The target is the catalytic subunit of molybdopterin synthase from Chloroflexota. Its binding site spans helices, strands and loops, and mixes aromatic and aliphatic side chains with charged ones.

Target sequence: MILITHDKLAVEDIVSETRGNDKGGVVTFLGTIRDTTDTNRVLYLEYEAYGPMAEKLLKKLVAEVERKWPGIRASVAHRLGRLEIGEISMVAVVASPHRAEAFKACNFIVDQVKSDVPIWKKEVFETGEVWVGLQSSSD

Starting design, an 88-residue minibinder: EKLSKKERKEVAKIAEKIAEKLAKIMEKGSKSKSETGVVVEKTKKYTLDVLGVLTEDNVYFFVLVTDAKDDDEILGTMNFLIPRKKKQ

In silico complex, binder last:
């Protein structure tokens, strides 16, 4: 499944929808809001997206992953709007017959969402500054 | 990705031209609250959605390329940035 929503992400429901009796390994990634970025303290984040493109790219990504690793099932959810420190912005779940593929596929999904999907964040700092950035600005 | 090497170069040229124009528009309108901009360019073969996201130092671009006759047929994607010009 794919989901882009302003509502809190129902992690247990997303895992439940992704699981299957023929899947022996389930890997879940939770993207959470940290209170610091580099040297500044973050008060909260606001996530925005371009829905028409983001939905198409998430659907394509899940289809590609399920084709690349036959027998897996994947789900990706991303929350939009204001998120407080510690809240969950993203959930990726992979269910696989064997755990090795679940870890590989989950990592691939997270990397692709952060680099290719048009979801960006506004970081509001303790200093009052606001930065607009992409999720994959590491390095 | 379903684009050939030749087709990808063709689309990249189109996308880069659009992005340069969009970046100028977005930088001029930064005091007008616009942080994003989208241009949809349709050619005989392709539809390009070019999204710009304005940040402090850059304008980030996401490009989605679909079949001109089927909006659900994704042919390719591109991402790049254009550095913002110095303040005057």
């Amino acid at each position: 499944m794919i989901l882009i929503t302003h509502d809190k992400l129902a992690v247990e429901d997303i895992v439940s929808e992704t699981r299957g009796n023929d899947k022996g390994g389930v890997v879940t990634f939770l993207g959470t809001i940290r209170d610091t970025t580099d040297t500044n303290r973050v008060l909260y984040l606001e996530y925005e997206a371009y829905g028409p493109m983001a939905e198409k790219l998430l659907k394509k990504l899940v289809a590609e992953v399920e084709r690349k690793w036959p027998g897996i099932r994947a789900s990706v959810a991303h929350r939009l709007g204001r998120l407080e420190i510690g809240e969950i912005s993203m959930v990726a779940v992979v269910a696989s017959p064997h755990r090795a593929e679940a870890f590989k596929a989950c990592n691939f999904i997270v990397d692709q969402v952060k680099s290719d999907v048009p979801i960006w964040k506004k970081e509001v700092f303790e200093t009052g500054e606001v930065w607009v950035g992409l999720q994959s600005s590491s390095d | 990705e379903k684009l050939s090497k030749k087709e990808r170069k063709e689309v990249a040229k189109i996308a880069e031209k659009i992005a340069e124009k969009l970046a100028k528009i977005m930088e001029k309108g930064s005091k007008s609250k616009s942080e994003t901009g989208v241009v949809v360019e349709k050619t005989k073969k392709y539809t390009l959605d070019v999204l710009g996201v304005l940040t402090e130092d850059n304008v980030y671009f996401f490009v989605l390329v679909t079949d001109a006759k089927d909006d659900d047929e994704i042919l390719g994607t591109m991402n790049f940035l254009i550095p913002r010009k110095k303040k005057q």

The binder's strands lie against target Tyr50, Met53, Pro118, Trp120 and Leu134, while its loops reach target Lys56, Lys60, Trp131 and Val132. All structures and binding effects described here are predictions, not measurements. Each round mutates the template, meaning the best design so far.

## Round 1: V38T and F62L

Following V38T and F62L, how does the binder compare with the starting design?

Result: It is predicted to bind far worse, and the template stays. Binder Val38 originally rests on target Tyr50, and binder Phe62 on target Asp116, Val117, Pro118 and Leu134. The variant cannot be placed reliably. Lost hydrophobic packing is plausible, but neither mutation can be singled out.

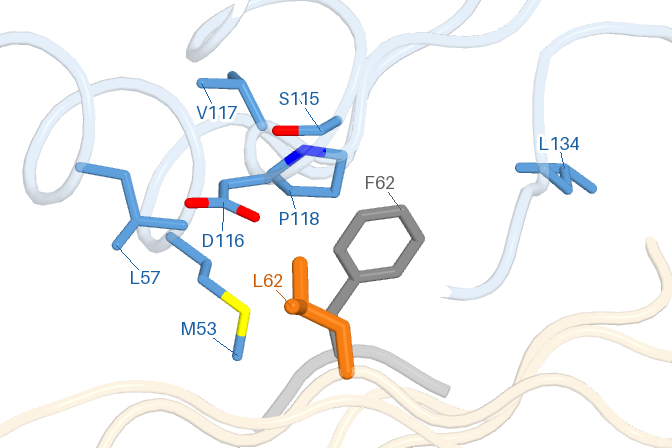
F62L near target Val117, Pro118 and Leu134, with the old side chain gray, the new one orange and target residues blue. The close-ups each come from a single predicted structure, whose polar contacts are dashed; only those that persist from model to model count as bonds in the text.

## Round 2: T36Y and T55M

Is weaker binding predicted with T36Y and T55M?

Result: No, better binding is predicted, and both join the template. Binder Tyr36 keeps the threonine's contact with target Trp120, while binder residue 55 shifts from target Val132 to Gly133 and Leu134. The larger side chains may bury more surface, outweighing the hydrogen bonds that binder Asn79 loses.

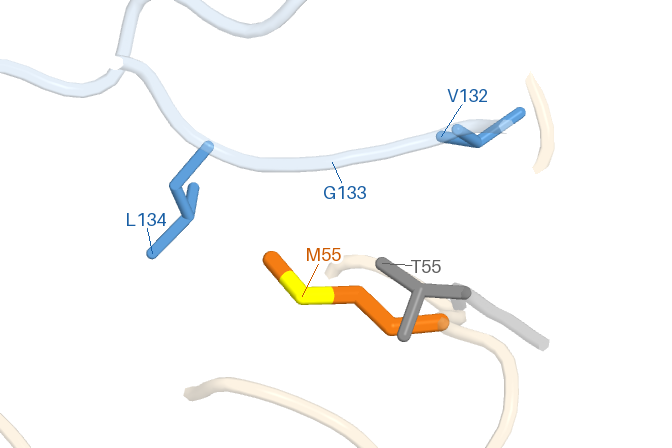
T55M beside target Val132, Gly133 and Leu134.

## Round 3: F62M and L64Y

Any binding penalty from F62M and L64Y?

Result: Yes, a predicted penalty, so both are dropped. Binder residue 62 keeps target Pro118 but trades Met53 and Leu134 for Trp120. Binder Tyr64 keeps target Met53 and adds Leu57, Pro118 and a hydrogen bond to the Asp116 backbone. Binder Leu51 loses Pro118, suggesting that the new contacts disturb existing packing.

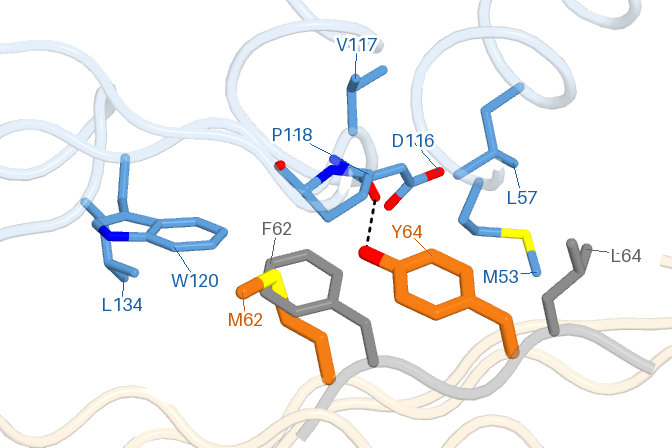
L64Y and F62M among target Met53, Leu57, Asp116, Pro118 and Trp120.

## Round 4: L51W and L64F

What is the predicted effect of L51W and L64F?

Result: Negative, and strongly so; the template stands. Binder Leu51 nestles among target Tyr50, Met53, Pro118 and Trp120, and binder Leu64 touches Met53. With both enlarged, no dependable binding arrangement emerges, perhaps because the rings do not fit.

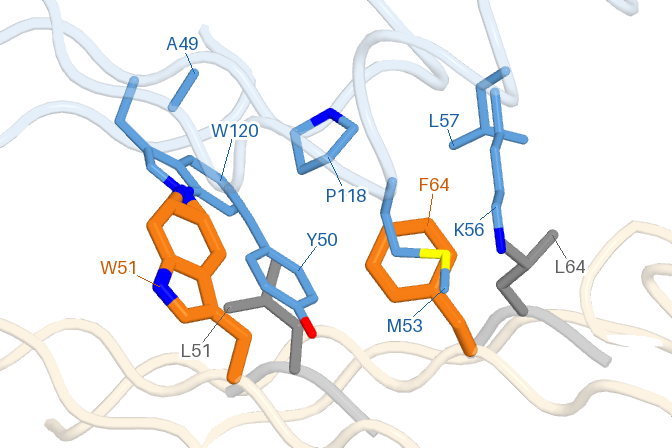
L51W and L64F near target Tyr50, Met53, Pro118 and Trp120.

## Round 5: V40E and L51Q

Is V40E with L51Q an upgrade over the template?

Result: No, it is a predicted downgrade and is set aside. Binder residue 40 makes no lasting target contact in either form. Binder Gln51 hydrogen-bonds to target Trp120 and the Tyr50 backbone, but loses leucine's packing against Tyr50, Met53 and Pro118. Polar bonds seem a poor exchange in this hydrophobic patch.

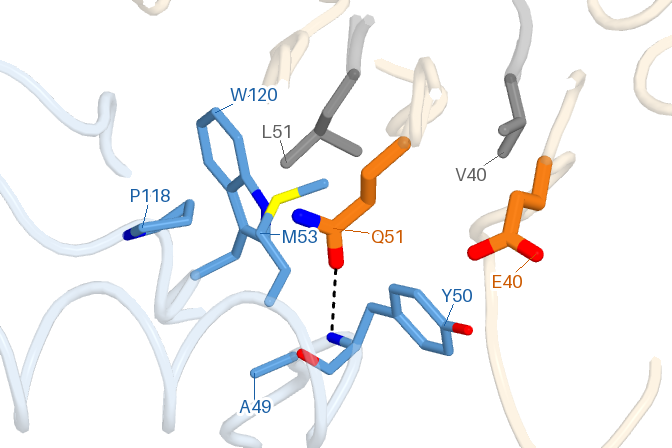
L51Q and V40E, shown with target Tyr50, Met53, Pro118 and Trp120.

## Round 6: Y36M and D71W

What is the expected outcome of Y36M and D71W?

Result: Diminished binding is expected, so neither is kept. Binder Met36 retains target Trp120 and adds Tyr50, and binder Trp71 preserves a backbone hydrogen bond to target Lys56. However, binder Leu51 and Phe62 lose target Trp120 and Met53, respectively. Removing a negative charge near Lys56 may also cost something.

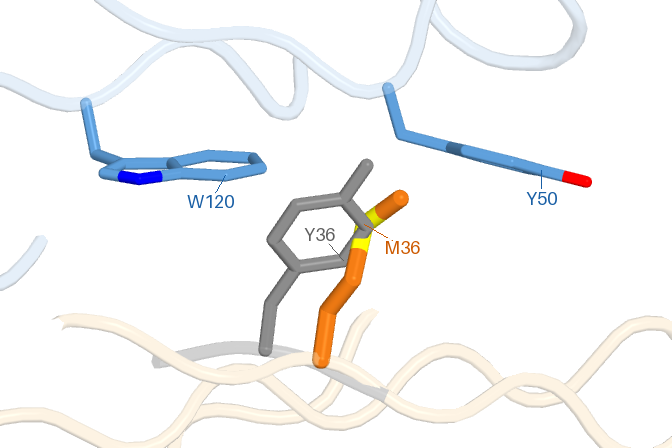
Y36M beside target Tyr50 and Trp120.

## Round 7: V38G

Following V38G, how does binding compare with the template's?

Result: It is predicted to be far worse, and valine stays. Binder Val38 presses against target Tyr50, whereas the glycine variant has no trustworthy placement. Glycine removes that side chain and may also loosen the binder's first strand.

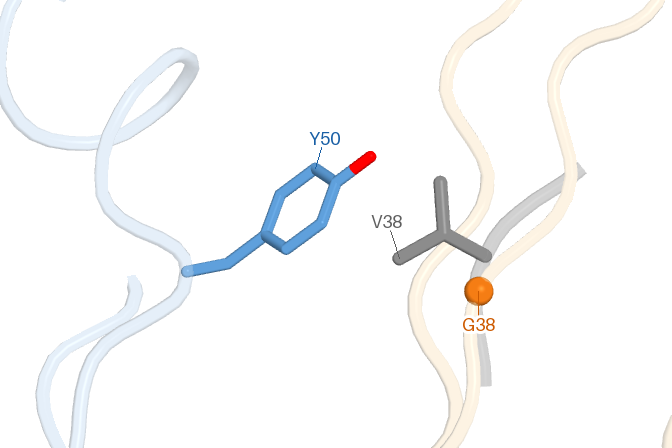
V38G next to target Tyr50.

## Round 8: L51M and L64Y

Is the L51M and L64Y variant expected to bind less well than the template?

Result: Yes, much weaker binding is predicted, and the template is unchanged. The two binder leucines share target Met53, with Leu51 also reaching target Tyr50, Pro118 and Trp120. The variant's position is too uncertain for contacts to explain the drop.

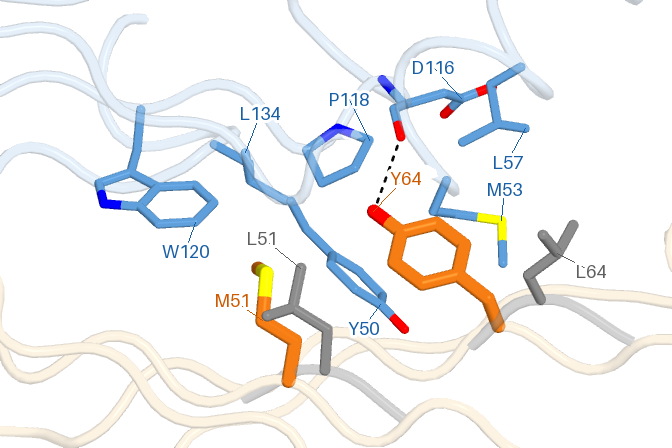
L51M and L64Y near target Tyr50, Met53, Leu57 and Pro118.

## Round 9: V53I and N79Y

Any binding penalty from V53I and N79Y?

Result: None is predicted, and no bonus either, so the template stays. Binder Ile53 meets target Trp120 as valine does. Binder Asn79 only grazes target Ser115 and Asp116, and its replacement only grazes target Gln135. A conservative swap and a marginal contact plausibly change little.

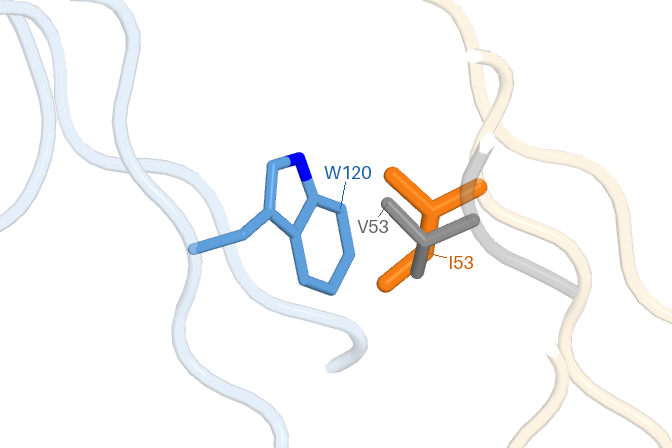
V53I beside target Trp120.

## Round 10: Y36F and D72Y

What is the computed effect of Y36F and D72Y?

Result: Neutral, and neither is carried forward. Binder Phe36 lies against target Trp120 like the tyrosine, suggesting that the hydroxyl is dispensable. Binder residue 72 goes from brushing target Lys56 to leaning on it, without evident benefit.

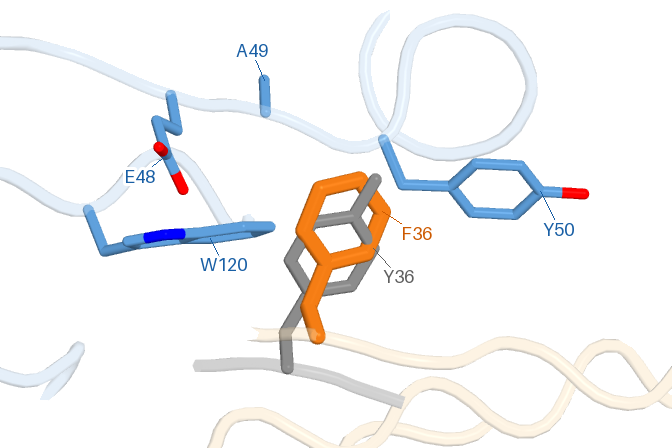
Y36F near target Glu48, Tyr50 and Trp120.

## Round 11: D49E and L64M

Is D49E with L64M an upgrade for binding?

Result: Yes, a predicted upgrade, and this becomes the template. Binder residue 49 exchanges a hydrogen bond to target Tyr50 for packing against Met53. Binder Met64 spans target Met53, Lys56 and Leu57, where leucine reaches only Met53. Longer, flexible side chains may suit this target helix, though the credit cannot be divided.

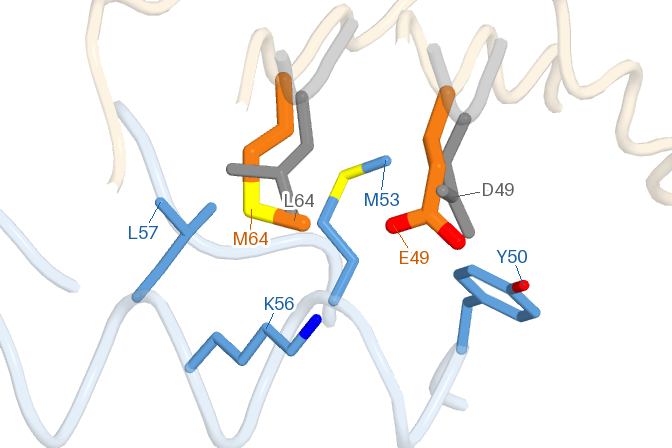
L64M and D49E against target Tyr50, Met53, Lys56 and Leu57.

## Round 12: E35F and V53I

What binding outcome is expected from E35F and V53I?

Result: Diminished binding is expected, so both are discarded. Binder Glu35 has no stable partner, whereas Phe35 reaches target Trp131. Binder residue 53 stays on target Trp120. Among other shifts, binder Phe62 loses target Val117 and binder Asn79 loses its hydrogen bond to the target Ser115 backbone, which may outweigh the gains.

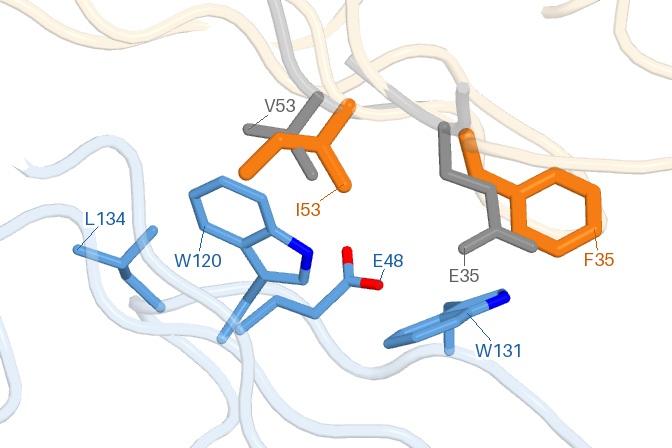
V53I and E35F near target Glu48, Trp120 and Trp131.

## Round 13: V53W and M55Y

Following V53W and M55Y, how does the binder compare with the template?

Result: It is modelled as binding worse and is not kept. Binder Trp53 adds target Leu134 to valine's Trp120 contact, and binder Tyr55 settles on target Trp131 and Val132, which methionine only skims. Binder Tyr60 and Phe62 both lose Leu134, so the added bulk may displace useful neighbours.

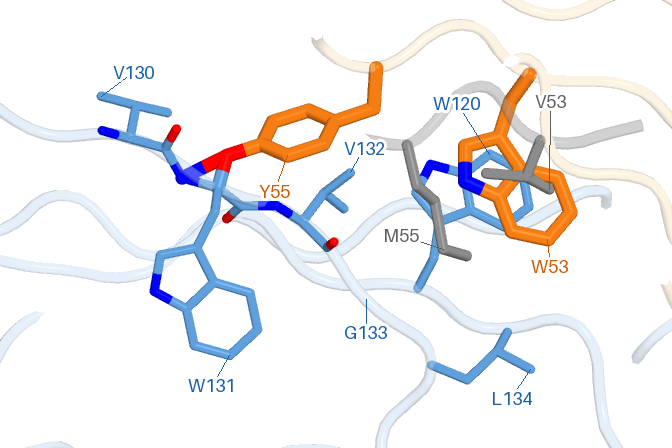
M55Y and V53W beside target Trp120, Trp131, Val132 and Leu134.

## Round 14: E49K and D72Y

Is poorer binding expected with E49K and D72Y?

Result: Yes, far weaker binding is predicted, and the template holds. Binder Glu49 rests on target Met53, whereas Lys49 brings a positive charge close to target Lys56. Binder Tyr72 again makes fuller contact with Lys56. Since D72Y is tolerated in round 10, charge repulsion is the likelier cause.

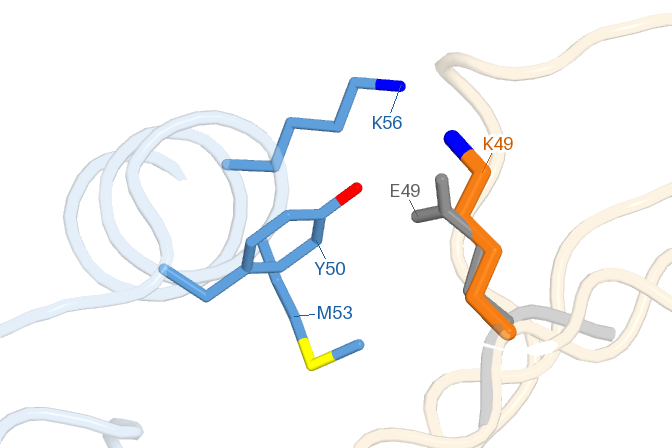
E49K near target Tyr50, Met53 and Lys56.

## Round 15: E27L

Any binding penalty from E27L?

Result: None; it is a predicted bonus, and E27L enters the template. Residue 27, in the binder's first helix, has no steady hold on the target before or after. Elsewhere, binder Met55 gains target Leu134 as binder Phe62 loses it, binder Asp71 forms a salt bridge with target Lys56, and binder Asn79 hydrogen-bonds to target Asp116. The effect appears indirect, and its mechanism is unclear.

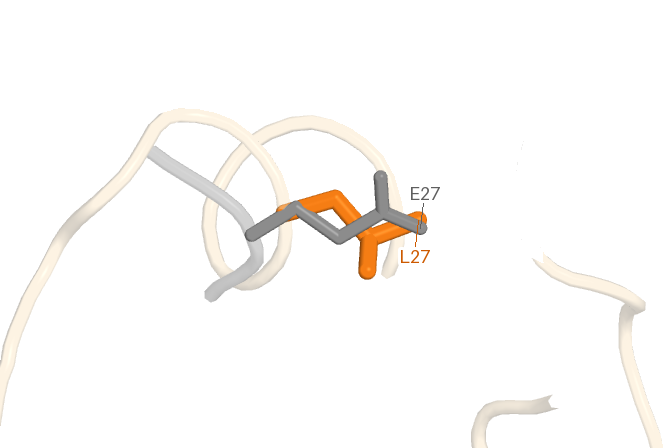
E27L, with no target residue close enough to draw.

## Round 16: M55L

What is the predicted effect of M55L?

Result: Negative, so methionine stays. Binder Met55 lies along target Val132, Gly133 and Leu134, while leucine gains Trp131 but loses Leu134. The polar links gained in round 15 also disappear. The shorter, branched side chain may seat this loop differently.

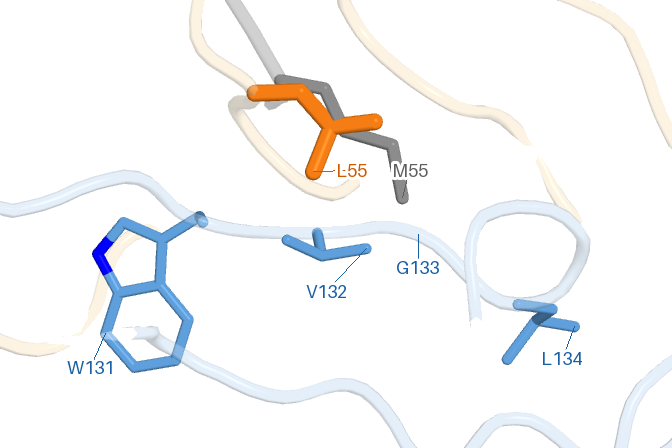
M55L beside target Trp131, Val132, Gly133 and Leu134.

## What the predictions favor

The best design comes from round 15. It carries E27L, T36Y, D49E, T55M and L64M, and is predicted to bind far better than the start.

Final sequence: EKLSKKERKEVAKIAEKIAEKLAKIMLKGSKSKSEYGVVVEKTKKYTLEVLGVLMEDNVYFFVMVTDAKDDDEILGTMNFLIPRKKKQ

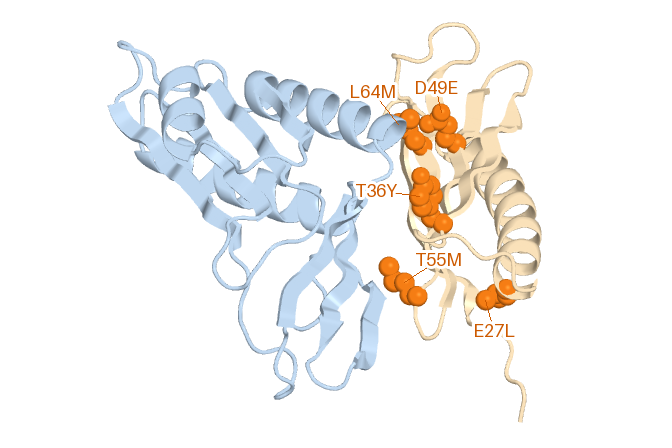
The final complex, with the target pale blue, the binder pale orange and side chains that differ from the start as orange spheres.

The predictions favor a closely fitted hydrophobic face on the binder's strands. Binder Val38 and Leu51 supply compact aliphatic packing against target Tyr50, and binder Phe62 lays a ring over target Pro118. Target Trp120 is well served by an aromatic at binder position 36 and a modest branched residue at 53. Methionines at binder positions 55 and 64 appear to suit the target's Val132 to Leu134 stretch and its Met53 helix, respectively.

Around this core, the predictions favor acidic residues at binder positions 49 and 71, near target Lys56, and leucine at binder position 27, away from the interface. They disfavor glycine at 38 and leucine at 55. Paired mutations, which are less conclusive, also argue against a positive charge at 49, replacing Leu51 or Phe62, and large aromatics at 53, 55 or 64, even where these add contacts.